Researcher: The target is bacterial acyl carrier protein: MELEKLKEIIARELQHVKKEEITEDSRFVEDLNADSLDIVQIIMGIEEEFGIEIPEEASFQIKTVGEAHKAILKALGK

The starting nanobody, numbered sequentially, is: EVQLLESGGGEVQPGGSLRLSCAASGFTVSDSDMSWYRQAPGKQREWVSVISSSGIIRYAESVKGRFTISRDNAKNTLYLQMSSLRAEDTAVYYCAKLVIEDGAIIIYWGQGTLVTVKP

Predicted complex (target, then binder):
Amino acid sequence: MELEKLKEIIARELQHVKKEEITEDSRFVEDLNADSLDIVQIIMGIEEEFGIEIPEEASFQIKTVGEAHKAILKALGK
Amino acid sequence: EVQLLESGGGEVQPGGSLRLSCAASGFTVSDSDMSWYRQAPGKQREWVSVISSSGIIRYAESVKGRFTISRDNAKNTLYLQMSSLRAEDTAVYYCAKLVIEDGAIIIYWGQGTLVTVKP
């Protein structure tokens, strides 16, 4: 259910994007048109929702929704 | 090398005001997306405000109307003017530069400056 909650967070922060349009292959910048503020707000939303801290080094490698999903699962110990 | 040095923190009474400064070197503040964050003891770091390179300004709802972000291009410095301060504003405040490289975000952090709002 982490992926569905992640999609909810993304659609909340990117109001022009519908949850149903988001896939794990979606690129935040190139496909969803996120700017730097949008990405920061998505990361903060993830950290708040899941009660985790995403390491800054891991954020440098997150370009797609699927990569964000993997980072969430890793931080939760899954 | 990107460097960010915050200053202006201190103790203040509720309702008071402080102006935080962030002296930048190694890049031009006016060409960058610049942000303020804060972290209260025992809590996660939270976003406070941003000013984009194009001049778009946004605030977290909790500080809207009380805080003003600005920059001084001649001094290459970012500011946060805080007014009507409340106890919940007590935190370490961080200056940040936001960069997107190769489709991913990079955040450059300062060391932080402590703001304490005492009863």
């Amino acid at each position: 259910m982490e992926l569905e909650k992640l999609k909810e967070i993304i659609a909340r922060e990117l109001q022009h994007v519908k949850k149903e349009e988001i896939t794990e292959d979606s690129r935040f910048v190139e496909d969803l048109n996120a700017d730097s503020l949008d990405i920061v707000q998505i990361i903060m939303g993830i950290e708040e929702e899941f009660g985790i801290e995403i390491p800054e080094e891991a954020s440098f490698q997150i370009k797609t929704v699927g990569e964000a999903h993997k980072a969430i699962l890793k931080a939760l110990g899954k | 090398e990107v460097q960010l040095l915050e200053s202006g923190g201190g103790e203040v009474q509720p309702g008071g005001s402080l102006r935080l400064s962030c002296a930048a070197s190694g890049f031009t503040v006016s060409d960058s997306d610049m942000s303020w964050y804060r972290q209260a003891p025992g809590k996660q770091r939270e976003w406070v405000s941003v000013i984009s390179s194009s001049g778009i300004i946004r605030y977290a709802e909790s500080v809207k109307g009380r805080f003003t972000i600005s920059r001084d291009n001649a001094k290459n410095t970012l500011y946060l003017q805080m007014s009507s301060l409340r106890a919940e504003d007590t935190a370490v405040y961080y200056c940040a530069k936001l960069v997107i490289e190769d489709g991913a975000i990079i955040i450059y952090w300062g060391q932080g400056t402590l703001v304490t709002v005492k009863p």

All structures and binding effects here are predicted by computation rather than measured in a laboratory.

What happens with Asp33→Leu + Arg58→Lys + Ile100→Leu + Ile105→Tyr in the binder?

Modeller: Asp33 hydrogen-bonds to target Ser36, and Arg58 grazes target Leu37, Asp38 and Gln41. In CDR3, Ile100 rests against target Val29 and Ser36, and Ile105 against Ser36 and Ile39. The variant scores far below the start, our reference. It has no reliable binding pose, so the responsible change is unclear.

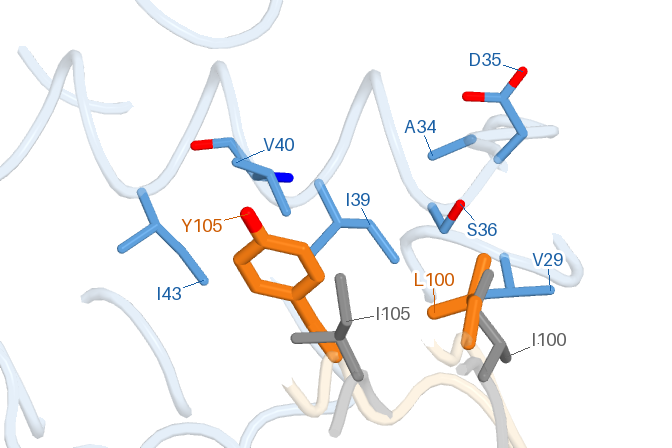
Ile105→Tyr + Ile100→Leu overlaid on the reference pose near target Val29, Ser36 and Ile39, with old side chains gray, new ones orange and target residues blue. Dashes in these pictures mark polar contacts in a single prediction; some don't hold up in repeat predictions, and the text doesn't count them.

Researcher: What about Arg58→Val + Gly103→Trp?

Modeller: Like Arg58 in CDR2, Gly103 in CDR3 makes only glancing contact, in its case with target Val29, Glu30, Ile62 and Lys63. Predicted affinity decreases sharply, and no dependable pose emerges. Tryptophan may crowd a loop suited to glycine, though its effect is not isolated.

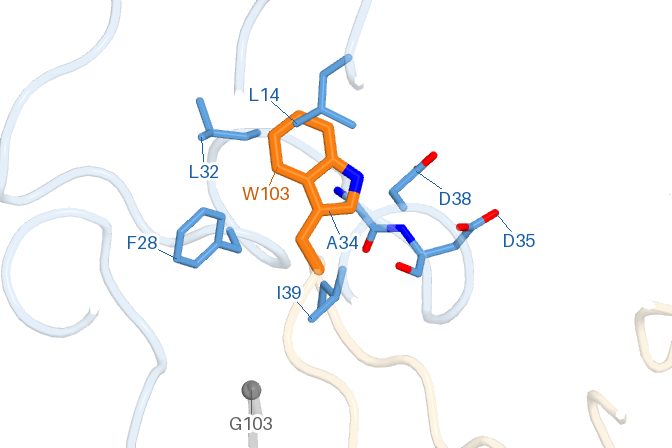
Gly103→Trp overlaid on the reference pose near target Phe28, Leu32 and Ile39.

Researcher: And Arg58→Tyr alone?

Modeller: The arginine skims target Leu37, Asp38 and Gln41. Replacing it is predicted to impair binding and leaves the pose uncertain. A flexible, positive side chain may suit this acidic neighborhood better than an aromatic ring.

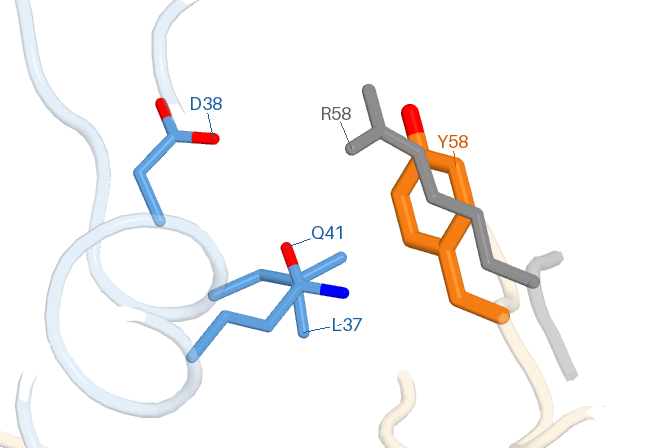
Arg58→Tyr beside target Leu37, Asp38 and Gln41.

Researcher: How does Arg58→Ala + Asp102→Lys fare?

Modeller: Arg58 is peripheral, while Asp102 in CDR3 holds target Lys63 through a salt bridge and a backbone hydrogen bond. The pair underperforms badly in silico. No trustworthy pose results, but a lysine facing another lysine would plausibly turn attraction into repulsion.

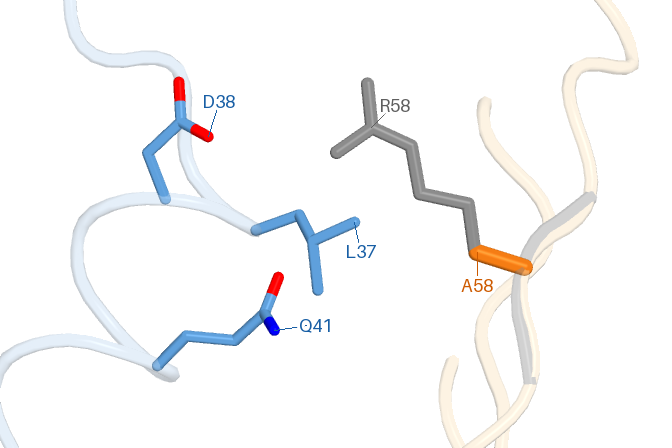
Arg58→Ala overlaid on the reference pose near target Leu37, Asp38 and Gln41.

Researcher: What does Ile56→Thr do?

Modeller: This CDR2 isoleucine has no lasting contact with the target. Predicted affinity increases, and the variant becomes the reference. The smaller, more polar threonine makes no consistent contact either, so the contacts do not explain the gain.

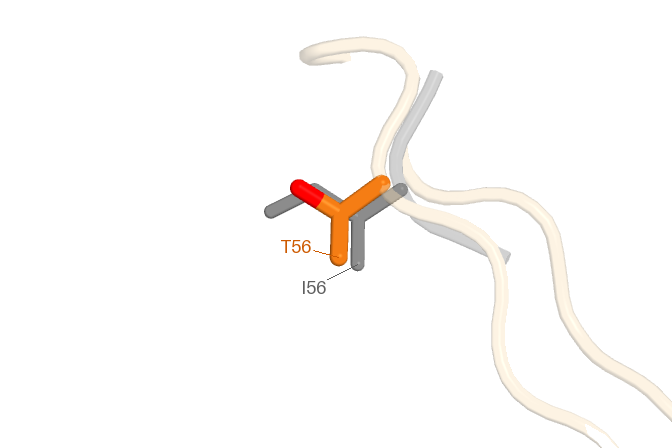
Ile56→Thr, with no target residue near enough to draw.

Researcher: With Thr56 in place, what about Arg58→Met + Ile100→Asn?

Modeller: Here Arg58 forms a salt bridge with target Asp35 and leans on Leu37, while Ile100 lies against target Val29, Asp35, Ser36 and Ile39. The changes are expected to hurt greatly, and the pose is unresolved. Losing the charge, the hydrophobic packing or both could be responsible.

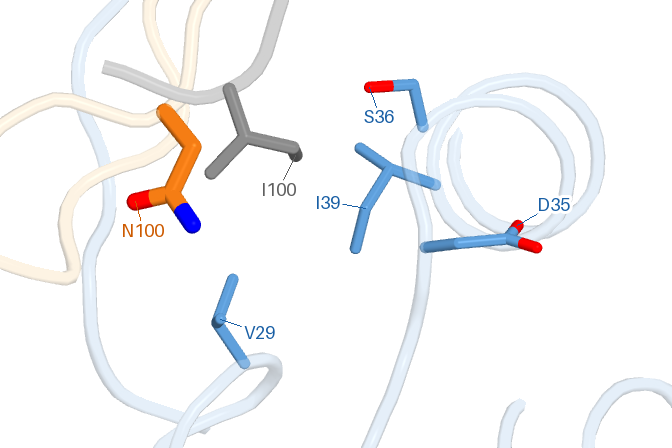
Ile100→Asn among target Val29, Asp35, Ser36 and Ile39.

Researcher: And Leu98→Gln + Ala104→Arg + Ile105→Leu + Ile107→Met?

Modeller: All sit in CDR3. Leu98 touches target Ser36 and Val40, Ala104 target Phe60 and Lys63, Ile105 target Ser36, Ile39 and Val40, and Ile107 target Val40. The combination outperforms the reference in silico and replaces it.

The pose shifts. Gln98 hydrogen-bonds to target Ser36, and Arg104 to the backbone of target Gln61, despite lying near the like charge of Lys63. Leu105 and Met107 both reach target Phe60. In the framework, Arg45 gains a salt bridge to target Glu56 and Gln44 a hydrogen bond to the backbone of target Ile54, while Tyr37 leaves target Val40 and Met44. The new polar bonds may outweigh the lost packing, but no single change can be credited.

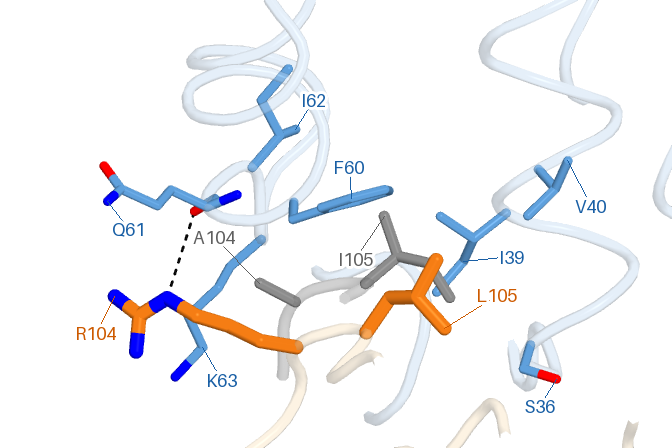
Ile105→Leu + Ala104→Arg near target Ile39, Phe60, Gln61 and Lys63.

Researcher: What comes of Arg58→His + Ile100→Phe?

Modeller: Arg58 now just brushes target Gln41, and Ile100 sits on target Val29 and Ser36. This variant scores far below the reference, without a convincing pose. Phenylalanine keeps the hydrophobic character, so shape may matter at 100, unless histidine causes the loss.

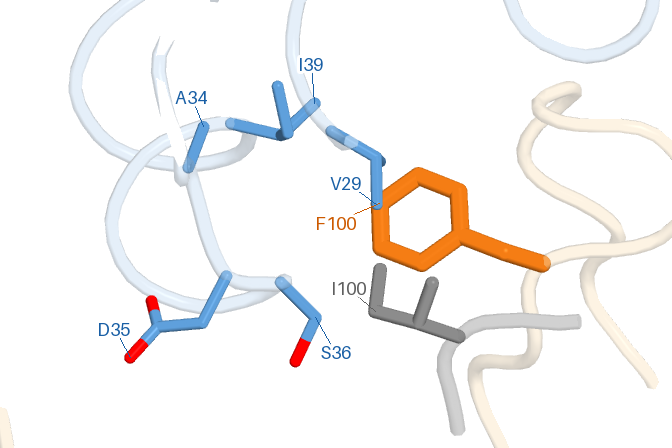
Ile100→Phe near target Val29, Asp35 and Ser36.

Researcher: What about Ile100→Ser + Asp102→Glu + Leu105→Trp + Met107→Tyr?

Modeller: Ile100 meets target Val29 and Ser36, and Asp102 pairs with target Lys63. Leu105 covers target Ser36, Ile39 and Phe60, sharing that ring with binder Met107. Predicted affinity decreases steeply, and the binder cannot be placed reliably. Resizing so many contacting side chains may spoil the loop's fit.

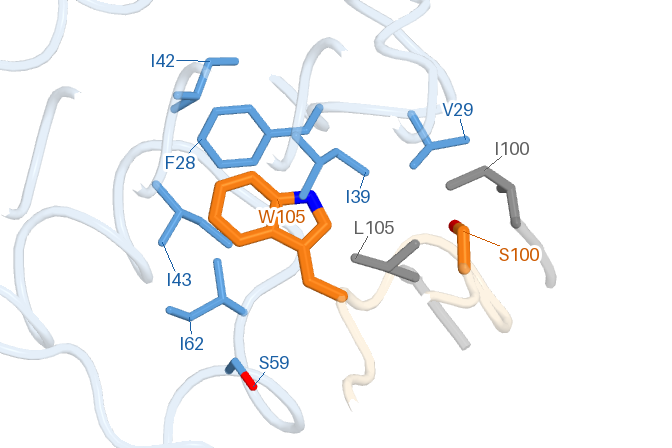
Leu105→Trp + Ile100→Ser near target Phe28, Val29, Ile39 and Ile62.

Researcher: And Thr56→Asp + Gln98→Tyr + Asp102→Asn + Gly103→Ile?

Modeller: Thr56 now touches target Leu37, Gln98 bonds to target Ser36, Asp102 pairs with target Lys63, and Gly103 skirts target Val29, Glu30 and Lys63. The set is predicted to impair binding severely, with no clear pose. Asparagine cannot keep the salt bridge, which is one possible cause among several.

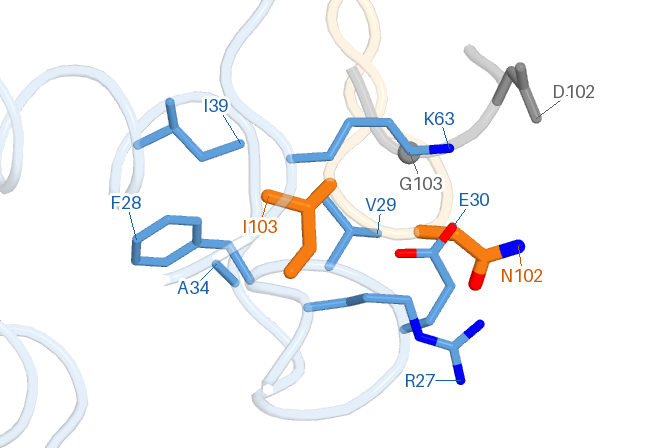
Gly103→Ile + Asp102→Asn overlaid on the reference pose near target Val29, Glu30 and Lys63.

Researcher: How about the binder's own Val29→Phe + Ile106→His?

Modeller: Neither Val29 in CDR1 nor Ile106 in CDR3 consistently touches the target in this reference. The pair is predicted to improve binding and is carried forward. The new residues also lack steady contacts. Binder Gln98 gains packing against target Ser36, so the effect may be indirect, but the contacts explain little.

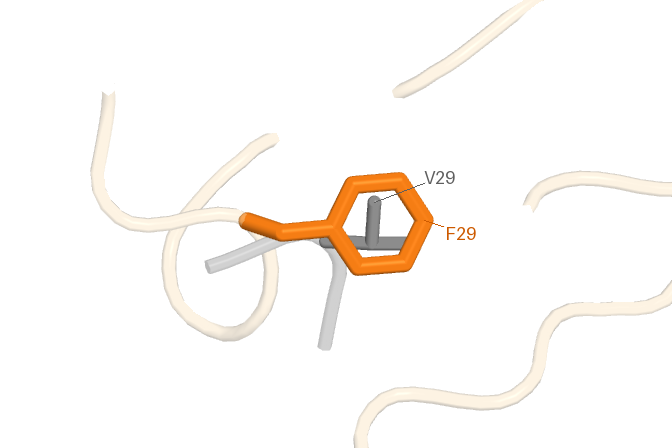
Binder Val29→Phe, with no target residue near enough to draw.

Researcher: What does Arg58→Lys do by itself?

Modeller: Arg58 rests on target Gln41. Predicted affinity is about unchanged, so the reference keeps arginine. Lysine makes the same contact, suggesting that either long, positive side chain serves. The first variant's loss may therefore come from its other changes, although the background differs.

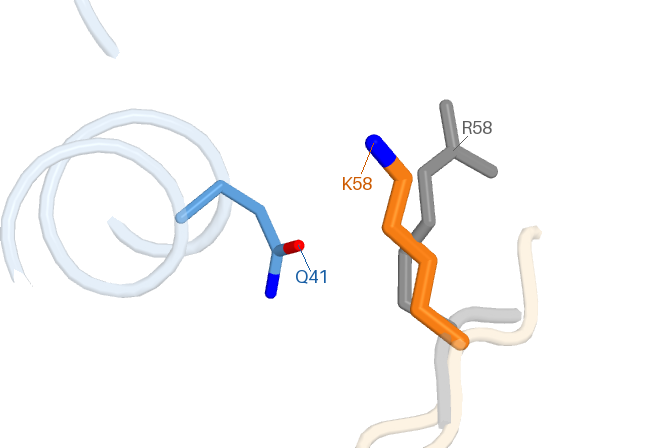
Arg58→Lys beside target Gln41.

Researcher: What about Gln98→Leu + Arg104→Ala, both starting residues?

Modeller: Gln98 bonds to and presses against target Ser36, while Arg104 lies along target Gln61 and Lys63. Reverting them is expected to hurt considerably. Leucine instead meets target Val40, and alanine target Phe60. The hydrogen bond from position 98 disappears, as does binder Gln44's to target Ile54. New contacts, including Leu105's backbone bond to target Ser59, apparently do not compensate.

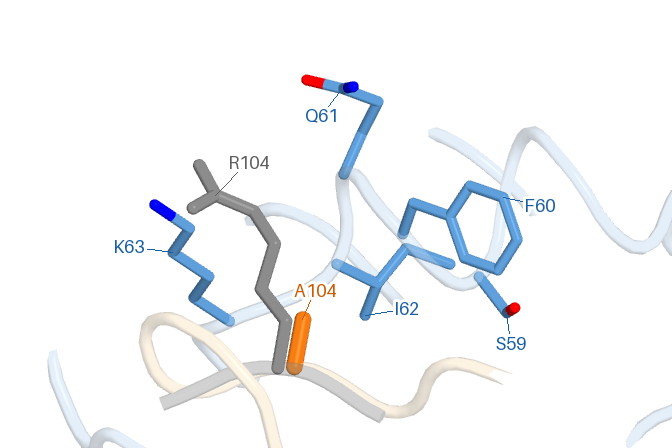
Arg104→Ala near target Phe60, Gln61 and Lys63.

Researcher: And Asp33→Arg + Arg104→Pro?

Modeller: Asp33 in CDR1 bonds to target Ser36 and touches Leu37, and Arg104 flanks target Gln61 and Lys63. The variant underperforms by a wide margin in silico, with no settled pose. Arginine may be too large at 33, or proline may distort CDR3.

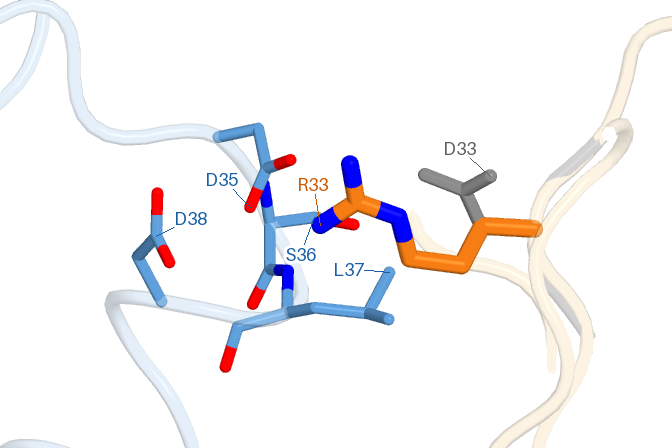
Asp33→Arg overlaid on the reference pose near target Asp35, Ser36 and Leu37.

Researcher: How does Thr56→Ala + Arg58→Tyr + Gln98→Leu + Leu105→Trp fare?

Modeller: Thr56, Arg58 and Gln98 contact target Leu37, Gln41 and Ser36 respectively, and Leu105 covers target Ser36, Ile39 and Phe60. The variant scores far below the reference.

In a shifted pose, Trp105 nestles among target Phe28, Ile39, Ile43 and Ile62, bonding to the Ile62 backbone. Tyr58 reaches target Leu37, Ala56 loses contact, and Leu98 packs without a hydrogen bond. Binder Ile100 leaves target Val29 and Asp35, and binder Gln44 loses its bond to target Ile54. The new packing seemingly cannot repay these losses.

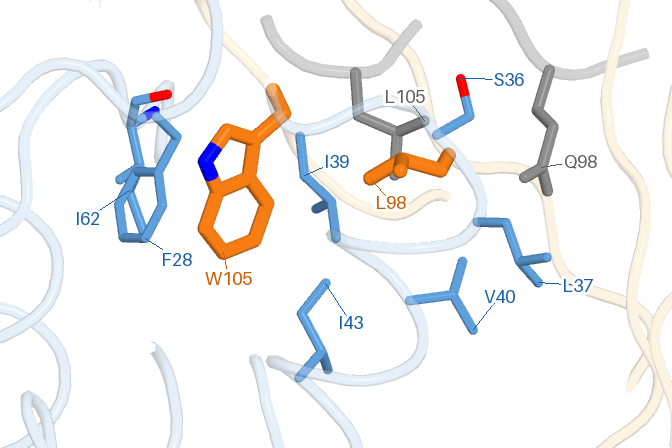
Leu105→Trp + Gln98→Leu near target Phe28, Ser36, Ile39 and Ile62.

Researcher: What about Gln98→Pro + Arg104→Gln?

Modeller: Gln98 again starts on target Ser36, and Arg104 on target Gln61 and Lys63. Predicted affinity decreases greatly. Gln104 keeps both neighbors and bonds to the Gln61 backbone, and Pro98's backbone bonds to target Ser36. However, binder Asp33 and Gln44 lose their hydrogen bonds to target Ser36 and Ile54, so the cost may lie beyond the changed sites.

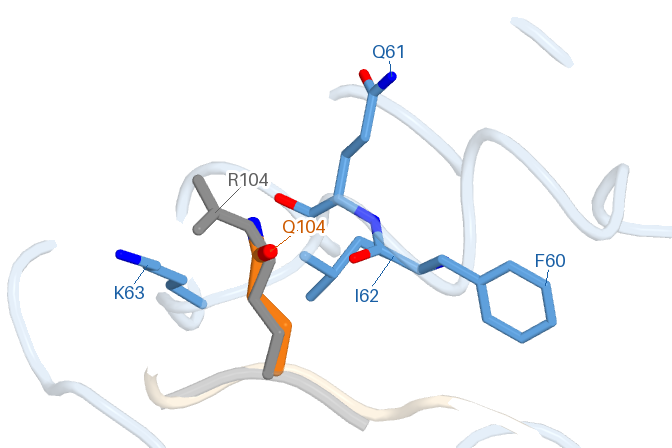
Arg104→Gln near target Phe60, Gln61 and Lys63.

Researcher: Which design is best overall?

Modeller: It carries Val29→Phe + Ile56→Thr + Leu98→Gln + Ala104→Arg + Ile105→Leu + Ile106→His + Ile107→Met, scores far above the start and has a confidently predicted interface.

Its sequence is: EVQLLESGGGEVQPGGSLRLSCAASGFTFSDSDMSWYRQAPGKQREWVSVISSSGTIRYAESVKGRFTISRDNAKNTLYLQMSSLRAEDTAVYYCAKQVIEDGRLHMYWGQGTLVTVKP

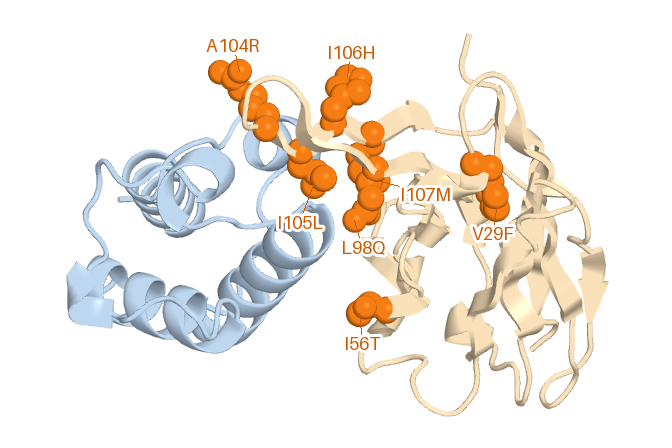
The final complex, target pale blue and binder pale orange, with side chains that differ from the start as orange spheres.

Researcher: What does this target want from a binder?

Modeller: The predictions favor polar partners for target Ser36, supplied by binder Asp33 and Gln98, with moderately sized hydrophobic residues nearby: Ile100 on target Val29, Leu105 on target Ile39 and Phe60, and Met107 on that same ring. They favor Asp102 opposite target Lys63, Arg104 kept together with Gln98, threonine over isoleucine at 56, and arginine or lysine at 58. The framework contributes too, with Gln44 on target Ile54, Arg45 on target Glu56, Trp47 on target Val40, Gln41 and Met44, and Trp109 on target Phe60.

They disfavor tyrosine at binder position 58. Aromatics at 100 or 105, bulk at 103, proline at 98 or 104, and replacing Asp33 or Asp102 also look worth avoiding, though that evidence comes only from combined changes.